Side-chain substitutions in an antibody Fv against a DUF961 protein

The target is a DUF961 domain-containing protein from Eubacteriales.

Target sequence: MLKLNQLIIDAPATVGDHFRFLGFKPAYEYANGQPTQKIKGYRCEVVMLDRGYSTLYVTVPQAPENLAFDSPVVVKDLVLKAYVISGKCRIVATASSIEALTVE

Starting Fv, with heavy and light chains each numbered sequentially: VH: QLQLQESGPGLVKPSETLTLTCTVSGGSISIKGYYWVWIRQPPGKGLEWIGHIQSSGTAKYNPSLKSRVTVSVDTSKNQFSLKLNSVAATDTALYYCARFEFGIGSPTNVIWGQGTLVTVSS VL: QSALTQPASVSGSPGQSITISCTGTSSAIGRYTLVSWYQQHPGKAPELMIYKVSERASGVSDRFSGSKSGNTASLTISGLQAEDEADYYCSSLKSGDLYVFGGGTKLTVL

Backbone model:
């Protein structure tokens, strides 16, 4: 039986590839339904310009400390996974980094 | 449980420098992704953003105060501070420190200090 | 002059609904969904009620709702209760770097 999280999701086709950065916070590991003090990464919020300016939460391993609010960014190696958690469908996004978009 | 507490003088003379410190307990100011904010409220009036700083030392200020204000962070003491130079009677206010989560524009959570009244008077 | 304009006061009776407006420029309100609302009781620090125009902060009653149309954001409080009597402030990020508050609205529950 094919599980939902085994699907290969085409990220550019699903969320586009034009993003603006809104901020980030630490993402903590959970144990037994409770957050621990261990940081597993950083949850970043970006605006999807190609999807009506709705927001996408993307978890990355390193804090993108040098990104300004509302700056254009590239989300590198974006992976989308779908899960059913407590009867609700959730989209989880991860990336290797979020970096400033350099226009040359 | 994260708590913020303002400290500093309650009375400052005109033309002097106001220095306030916000002490963070129950959490670390070094954790990235938060904005450490100063906001004031003159008696009977509304809220005014003064400025903010991130743990990296990056600060932004209200343009109306920018020539007189400095915000700093001391991660070893788990504190951030406000200096306001050349104070006048119009700087009399209740001063709050706060932590904004996610971003300054529309934070998803805000933790406030209790506020400290500063009076500028001869 | 605040860049965000709120009425100075509004009033209502217990059980009624009221709306507090917050009007700004397109650079202050219109670009993204980045409007917040704060409640402040006398002698207390402000408390975040609504963020991103319409999202309720943790623990906030569903009697509080937010919306935006054009350059005007609105806070609606249904089923007014005596404890809703407070000052209410909107806020937004103007021009990317300038965080602004509205002038505040005193809500009186009669």
């Amino acid at each position: 039986m094919l599980k939902l999280n085994q699907l290969i999701i085409d990220a550019p086709a699903t969320v586009g590839d034009h993003f603006r950065f809104l901020g980030f916070k630490p993402a903590y590991e959970y144990a037994n339904g409770q957050p621990t003090q261990k940081i597993k990464g950083y949850r970043c919020e970006v605006v999807m310009l190609d999807r009506g300016y709705s927001t996408l939460y993307v978890t990355v391993p390193q804090a993108p400390e040098n990104l300004a609010f509302d700056s254009p960014v590239v989300v590198k190696d974006l992976v989308l996974k779908a899960y059913v958690i407590s009867g609700k469908c959730r989209i989880v996004a991860t990336a290797s980094s979020i970096e400033a978009l350099t226009v040359e | 449980q994260l708590q913020l507490q303002e400290s500093g003088p309650g009375l400052v003379k005109p033309s002097e420098t106001l220095t306030l410190t916000c002490t963070v307990s129950g959490g670390s100011i070094s954790i990235k992704g938060y904005y450490w904010v100063w906001i004031r409220q003159p008696p009977g009036k509304g809220l005014e953003w003064i400025g903010h700083i991130q743990s990296s030392g990056t600060a932004k200020y209200n343009p109306s105060l920018k020539s007189r204000v400095t915000v700093s962070v001391d991660t070893s003491k788990n504190q951030f501070s406000l200096k306001l130079n050349s104070v006048a009677a119009t700087d009399t206010a209740l001063y709050y420190c706060a932590r904004f989560e996610f971003g300054i524009g529309s934070p998803t959570n805000v933790i406030w200090g209790q506020g400290t009244l500063v009076t500028v008077s001869s | 002059q605040s860049a965000l304009t709120q009425p100075a006061s509004v009033s209502g009776s217990p059980g009624q609904s009221i709306t507090i407006s917050c009007t700004g420029t397109s650079s202050a309100i219109g670009r993204y969904t980045l409007v917040s609302w704060y409640q402040q009781h006398p002698g207390k620090a402000p408390e975040l009620m609504i963020y991103k125009v319409s999202e309720r902060a943790s623990g906030v009653s569903d009697r509080f709702s937010g919306s935006k149309s054009g350059n005007t954001a609105s806070l609606t409080i249904s089923g007014l209760q005596a404890e809703d009597e407070a000052d209410y402030y909107c806020s937004s990020l103007k021009s990317g770097d300038l965080y602004v508050f509205g002038g505040g609205t005193k809500l009186t529950v009669l």

Every structure and binding effect described here is a computer prediction, not a measurement.

With the starting Fv as the template, heavy F102I + light G96M gives a predicted loss of binding. Heavy F102 lies against target K25, E45 and Y57, and its backbone hydrogen-bonds to that of target F24. Branched isoleucine may fit this strand surface less well than a flat ring, or methionine may crowd target F69, which light G96 grazes. The mutant cannot be placed reliably, so both remain guesses.

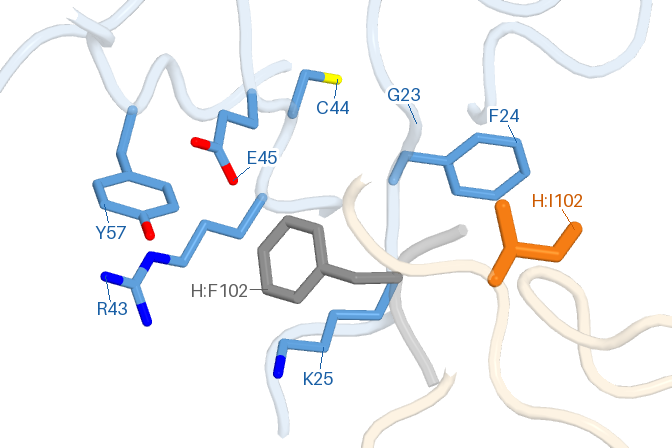
Heavy F102I near target F24, K25, E45 and Y57, with the old side chain gray, the new one orange and target residues blue. In every panel, a dashed line is a polar contact in that particular model; the text goes by what most predictions agree on, which may be fewer bonds.

Heavy G33S + light L34I is predicted to diminish binding. In the template, heavy G33 brushes target F24 and K25, and light L34 rests on target F69. Serine adds a side chain and isoleucine moves a branch toward the backbone. Either could disturb a close fit, though the mutant's geometry is uncertain.

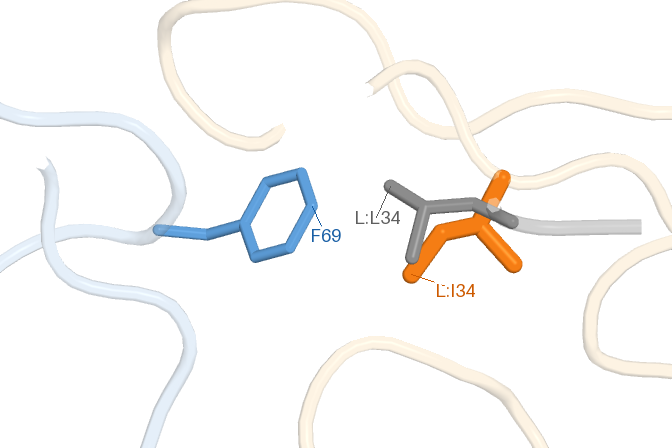
Light L34I beside target F69.

Heavy I31W + light Y32R produces a large predicted loss. Light Y32 packs against target Y53 and hydrogen-bonds to target D70, while heavy I31 only skims target P26 and Y28. Arginine could in principle pair with the aspartate, but no dependable complex emerges. Losing the light-chain ring is a plausible cause, as is the added bulk of tryptophan.

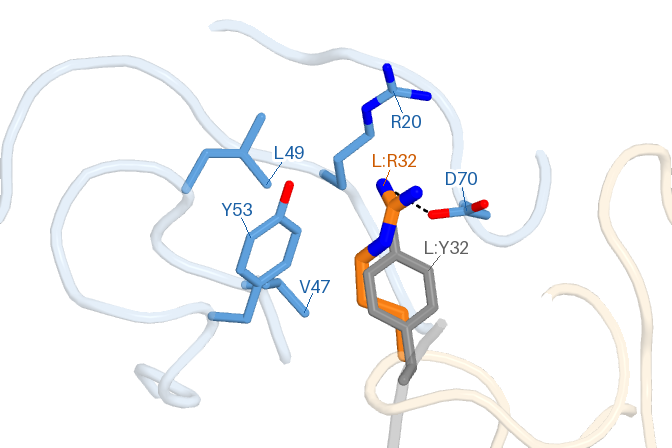
Light Y32R among target V47, L49, Y53 and D70.

For heavy T58R + light T33N, predicted binding is essentially unchanged, and the template stays. Neither threonine has a lasting target contact. The arginine just reaches target E65, N66 and A68, and the asparagine remains disengaged, consistent with little being gained or given up.

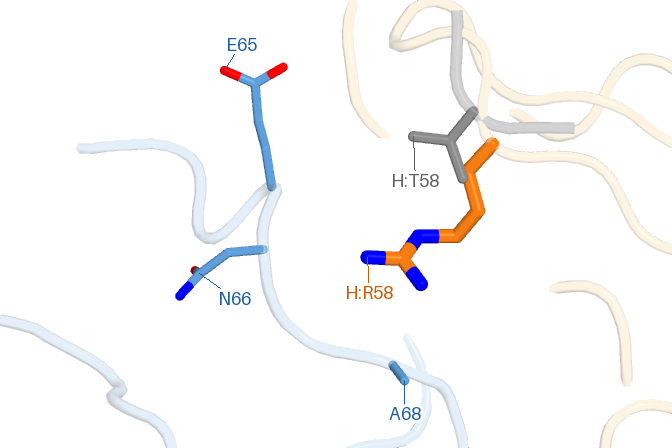
Heavy T58R near target E65, N66 and A68.

The calculation strongly disfavors heavy G33R + light G96D. Both glycines lightly touch the target, the heavy one at F24 and K25 and the light one at F69. The mutant has no trustworthy pose, but arginine near a lysine risks repulsion and crowding, and aspartate is a poor partner for a nonpolar ring.

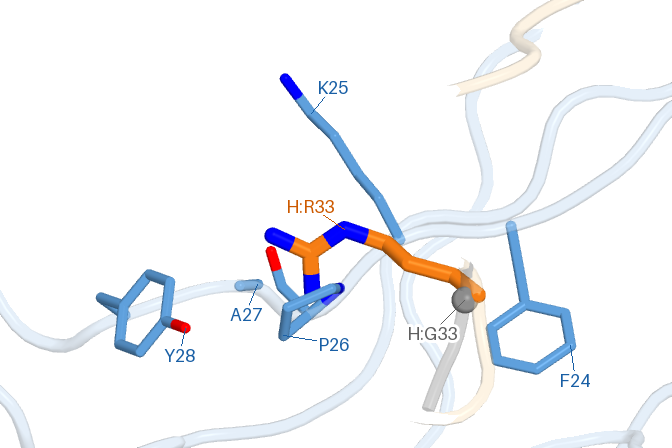
Heavy G33R laid onto the template's pose, near target F24, K25 and P26.

With light R31S + light G96Y, the predicted effect is negative. Light R31 sits close to target R20, so serine might be expected to relieve a repulsion. Any relief may be outweighed by forcing tyrosine into the glycine's space beside target F69, although the new contacts cannot be read with confidence.

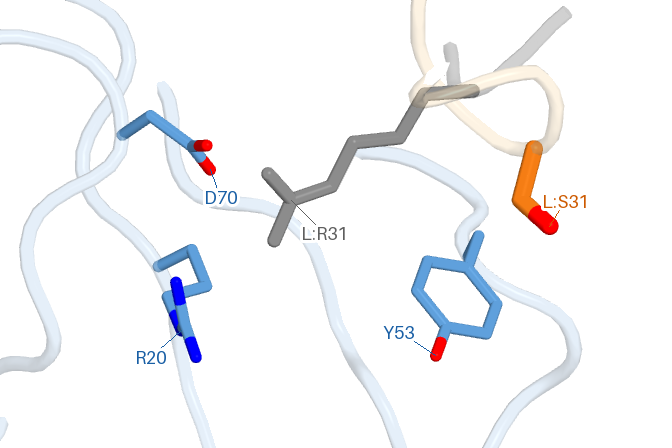
Light R31S laid onto the template's pose, with target R20, Y53 and D70.

Heavy K32H + light G96F is predicted to diminish binding sharply. Heavy K32 lies along target F24, A63 and E65 and forms a salt bridge with the glutamate. Histidine is shorter and mostly neutral, so it probably cannot keep that bridge. No clear pose is found, as with every replacement of light G96 so far, and either substitution could be responsible.

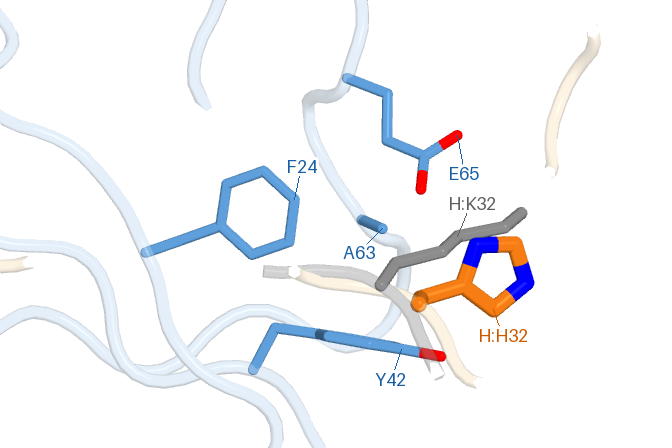
Heavy K32H with target F24, Y42, A63 and E65.

Heavy Y34F + light R31I is disfavored by the calculation. Heavy Y34 makes no persistent target contact, and isoleucine removes the like charge near target R20. These contacts do not explain the result, and the mutant's placement is too uncertain to help.

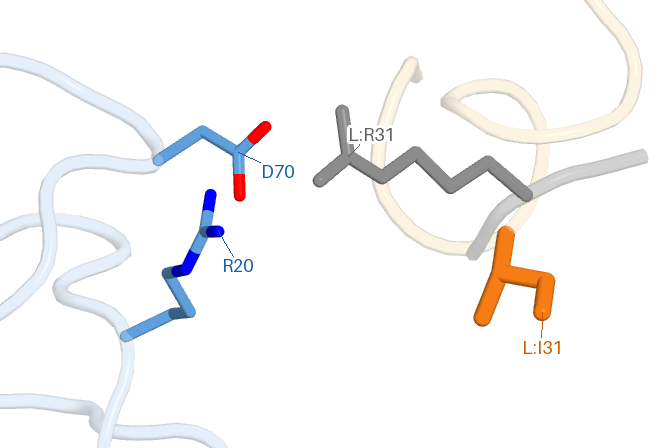
Light R31I near target R20 and D70.

Heavy T58R + heavy G103W brings a predicted gain, and both enter the template. Where heavy G103 merely grazed target L22, tryptophan covers target K25, R43, E45 and Y57. Long charged side chains have nonpolar stems that can support a broad ring, which may explain the fit. Heavy R58 settles against target N66. Elsewhere, light Y32 gains packing with target F69, light G96 forms a backbone hydrogen bond to that residue, and light D97 meets target A68. The earlier neutral mutant containing heavy T58R hints that tryptophan matters more, but neither is tested alone.

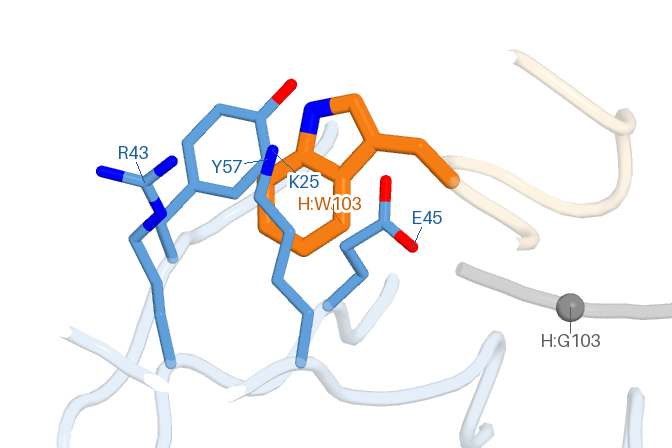
Heavy G103W with target K25, R43, E45 and Y57, the old binder laid onto the new pose.

Against this template, light L34P + light K94L gives a predicted loss. Light L34 no longer holds a steady contact, and proline restores packing on target F69. However, light Y32 loses its own packing on that ring, while light position 94 hardly touches it as either lysine or leucine. The exchange may be a poor trade in this setting.

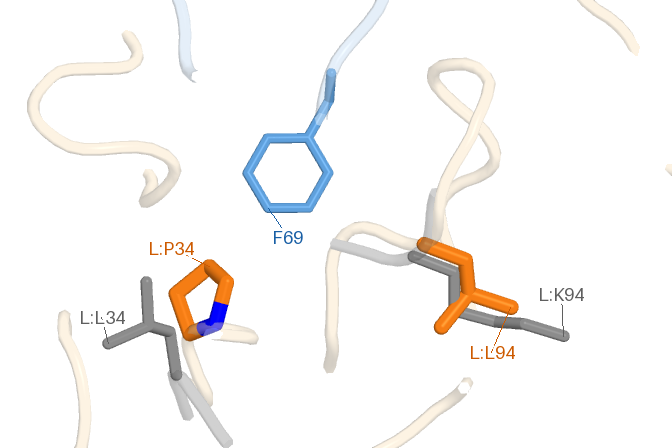
Light L34P + light K94L around target F69.

The predicted effect of heavy K32H + light Y32G is negative. Histidine keeps a hydrogen bond to target E65 but gives up the salt bridge and the contact with target F24. Glycine abandons the patch that light Y32 covered, target L22, V47, Y53, F69 and D70. New contacts appear, from heavy Q54 and S56 to target E65 and from light I29 to target L22, but they apparently do not compensate.

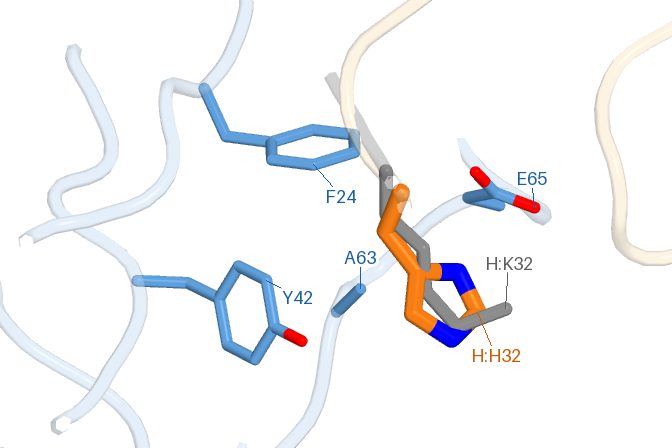
Heavy K32H beside target F24, Y42, A63 and E65.

Light Y32W + light L93N is strongly disfavored by the calculation. In the template, both light Y32 and light L93 lean on target F69, and the tyrosine hydrogen-bonds to target D70. Polar asparagine may cover the phenylalanine poorly, or tryptophan may not fit this arrangement. Without a credible model of the complex, the two cannot be separated.

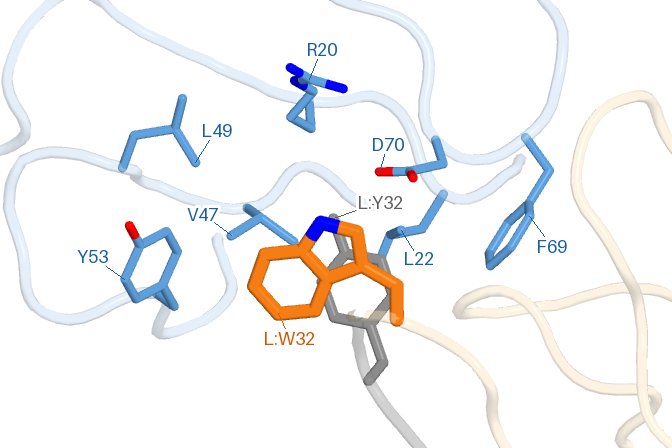
Light Y32W among target L22, V47, Y53, F69 and D70.

Heavy S55R + light R31S is predicted to diminish binding. Heavy R55 turns a glancing contact with target E65 into a salt bridge. Yet light R31, though still near target R20, packs against target Y53 and bridges to target D70 in this template, and serine keeps only a faint touch on the tyrosine. Heavy K32, heavy S56 and light Y32 also lose packing with target F24, E65 and F69, respectively. The new charge pair seems insufficient to offset all this.

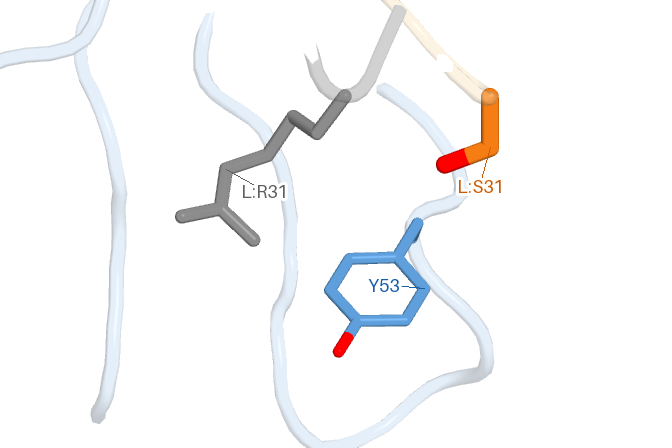
Light R31S beside target Y53, the old binder laid onto the new pose.

Heavy I104F + light L34P yields a large predicted gain and becomes the template. Heavy I104 lay against target L22, E45 and Y57, with a backbone hydrogen bond to the glutamate. Phenylalanine spreads across target G23, F24, K25, E45 and Y57 and bonds backbone to backbone with target F24, much as heavy F102 did at the start. Light P34 again supplies packing on target F69.

The whole pose shifts. Heavy W103 reaches target P26, light Y32 hydrogen-bonds to the backbone of target Y53, and heavy K32 leaves target F24, Y42 and A63. Since the same proline accompanied a predicted loss earlier, the benefit probably depends on the phenylalanine or on the combination.

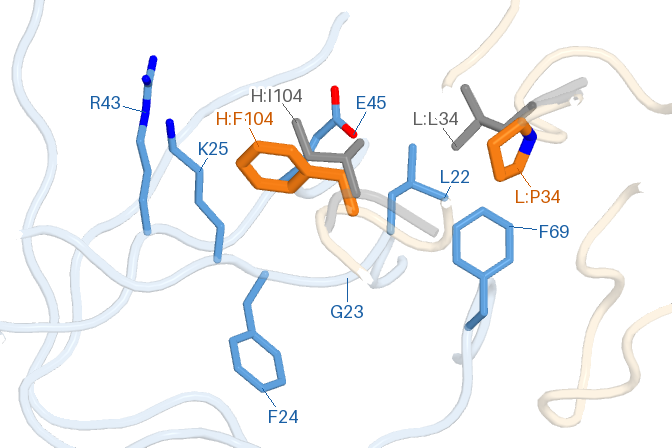
Heavy I104F + light L34P with target F24, K25, E45 and F69, the old binder laid onto the new pose.

Light Y32W + light T33N is predicted to boost binding, and both are carried forward. In the shifted pose, the tyrosine's packing is limited to target L22 and V47. Tryptophan keeps these, extends over target Y53, F69 and D70, and hydrogen-bonds to the aspartate instead of the target Y53 backbone. A large ring with a hydrogen-bond donor appears to suit this nonpolar patch with an acidic edge. Light N33 only brushes target F69. Light R31 and S95 gain contacts with target Y53 and D70, respectively, while heavy F104 leaves target G23. The earlier predicted loss with light Y32W may therefore reflect its partner substitution or the older pose.

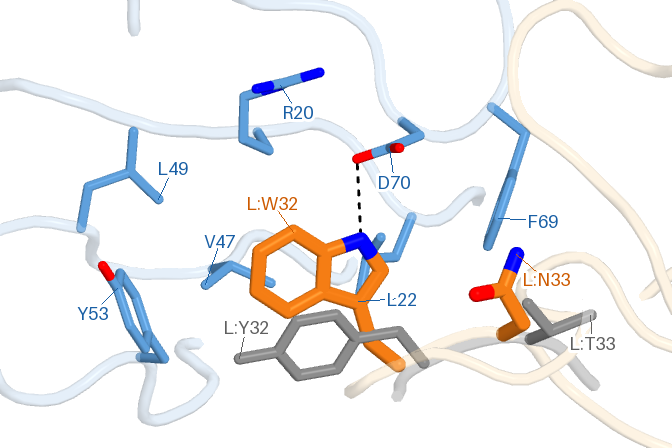
Light Y32W + light T33N near target L22, V47, Y53, F69 and D70.

For light W32Y + light L93Y, the predicted effect is strongly negative. Tyrosine at light 32 retains target L22, V47 and Y53 but loses target F69 and D70. Light Y93 still contacts target F69, as leucine did, while light D97 slips off target A68. The predicted loss exceeds the preceding gain, which suggests that the bulkier residue at light 93 carries a cost of its own.

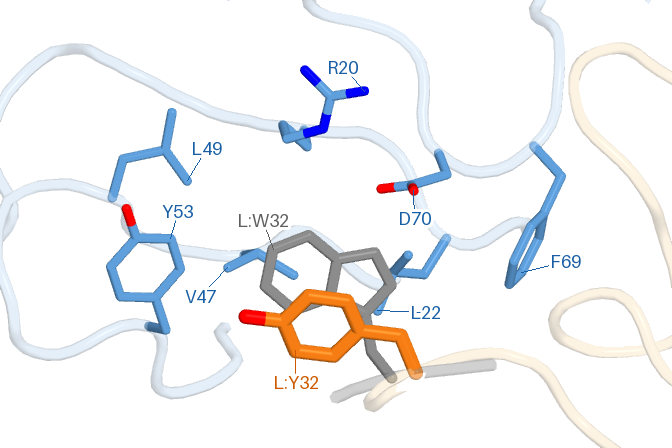
Light W32Y with target L22, V47, Y53, F69 and D70.

The best design overall carries heavy T58R + G103W + I104F and light Y32W + T33N + L34P. It shows a large predicted gain over the start, with a confidently modelled interface.

Final sequence: VH: QLQLQESGPGLVKPSETLTLTCTVSGGSISIKGYYWVWIRQPPGKGLEWIGHIQSSGRAKYNPSLKSRVTVSVDTSKNQFSLKLNSVAATDTALYYCARFEFWFGSPTNVIWGQGTLVTVSS VL: QSALTQPASVSGSPGQSITISCTGTSSAIGRWNPVSWYQQHPGKAPELMIYKVSERASGVSDRFSGSKSGNTASLTISGLQAEDEADYYCSSLKSGDLYVFGGGTKLTVL

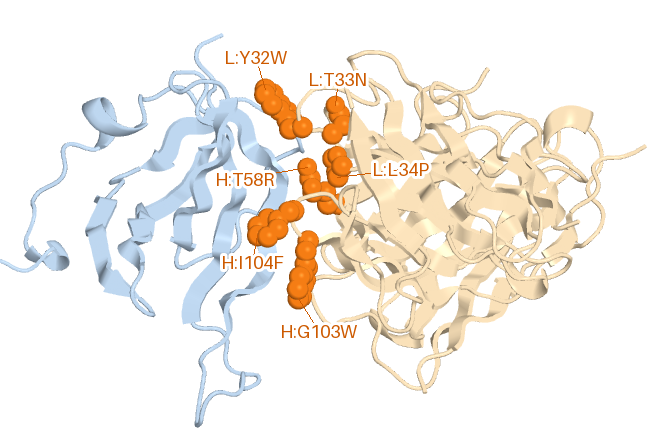
The final complex, with the target pale blue, the binder pale orange and side chains that differ from the start as orange spheres.

Against this target, the predictions favor aromatic side chains on two surfaces. On the strands, they favor tryptophan at heavy 103 against target K25 and P26, and phenylalanine at heavy 104 across target K25, R43, C44, E45 and Y57, with a backbone hydrogen bond to target F24. On the patch formed by target L22, V47, Y53 and F69, they favor tryptophan at light 32 in the final pose, with nonpolar light P34 and L93 also covering the target phenylalanine.

Polar contacts complete the modelled interface. Light K52 pairs with target E45, light W32 and S95 hydrogen-bond to target D70, heavy R58 bonds to the backbone of target E65, and light G96 and D97 bond to the backbone of target F69.

Because substitutions come in pairs, the warnings are tentative. The predictions favor keeping glycine at heavy 33 and light 96, lysine at heavy 32 and arginine at light 31. They disfavor removing the ring at light 32, or replacing the leucine at light 93 with a polar or bulkier side chain.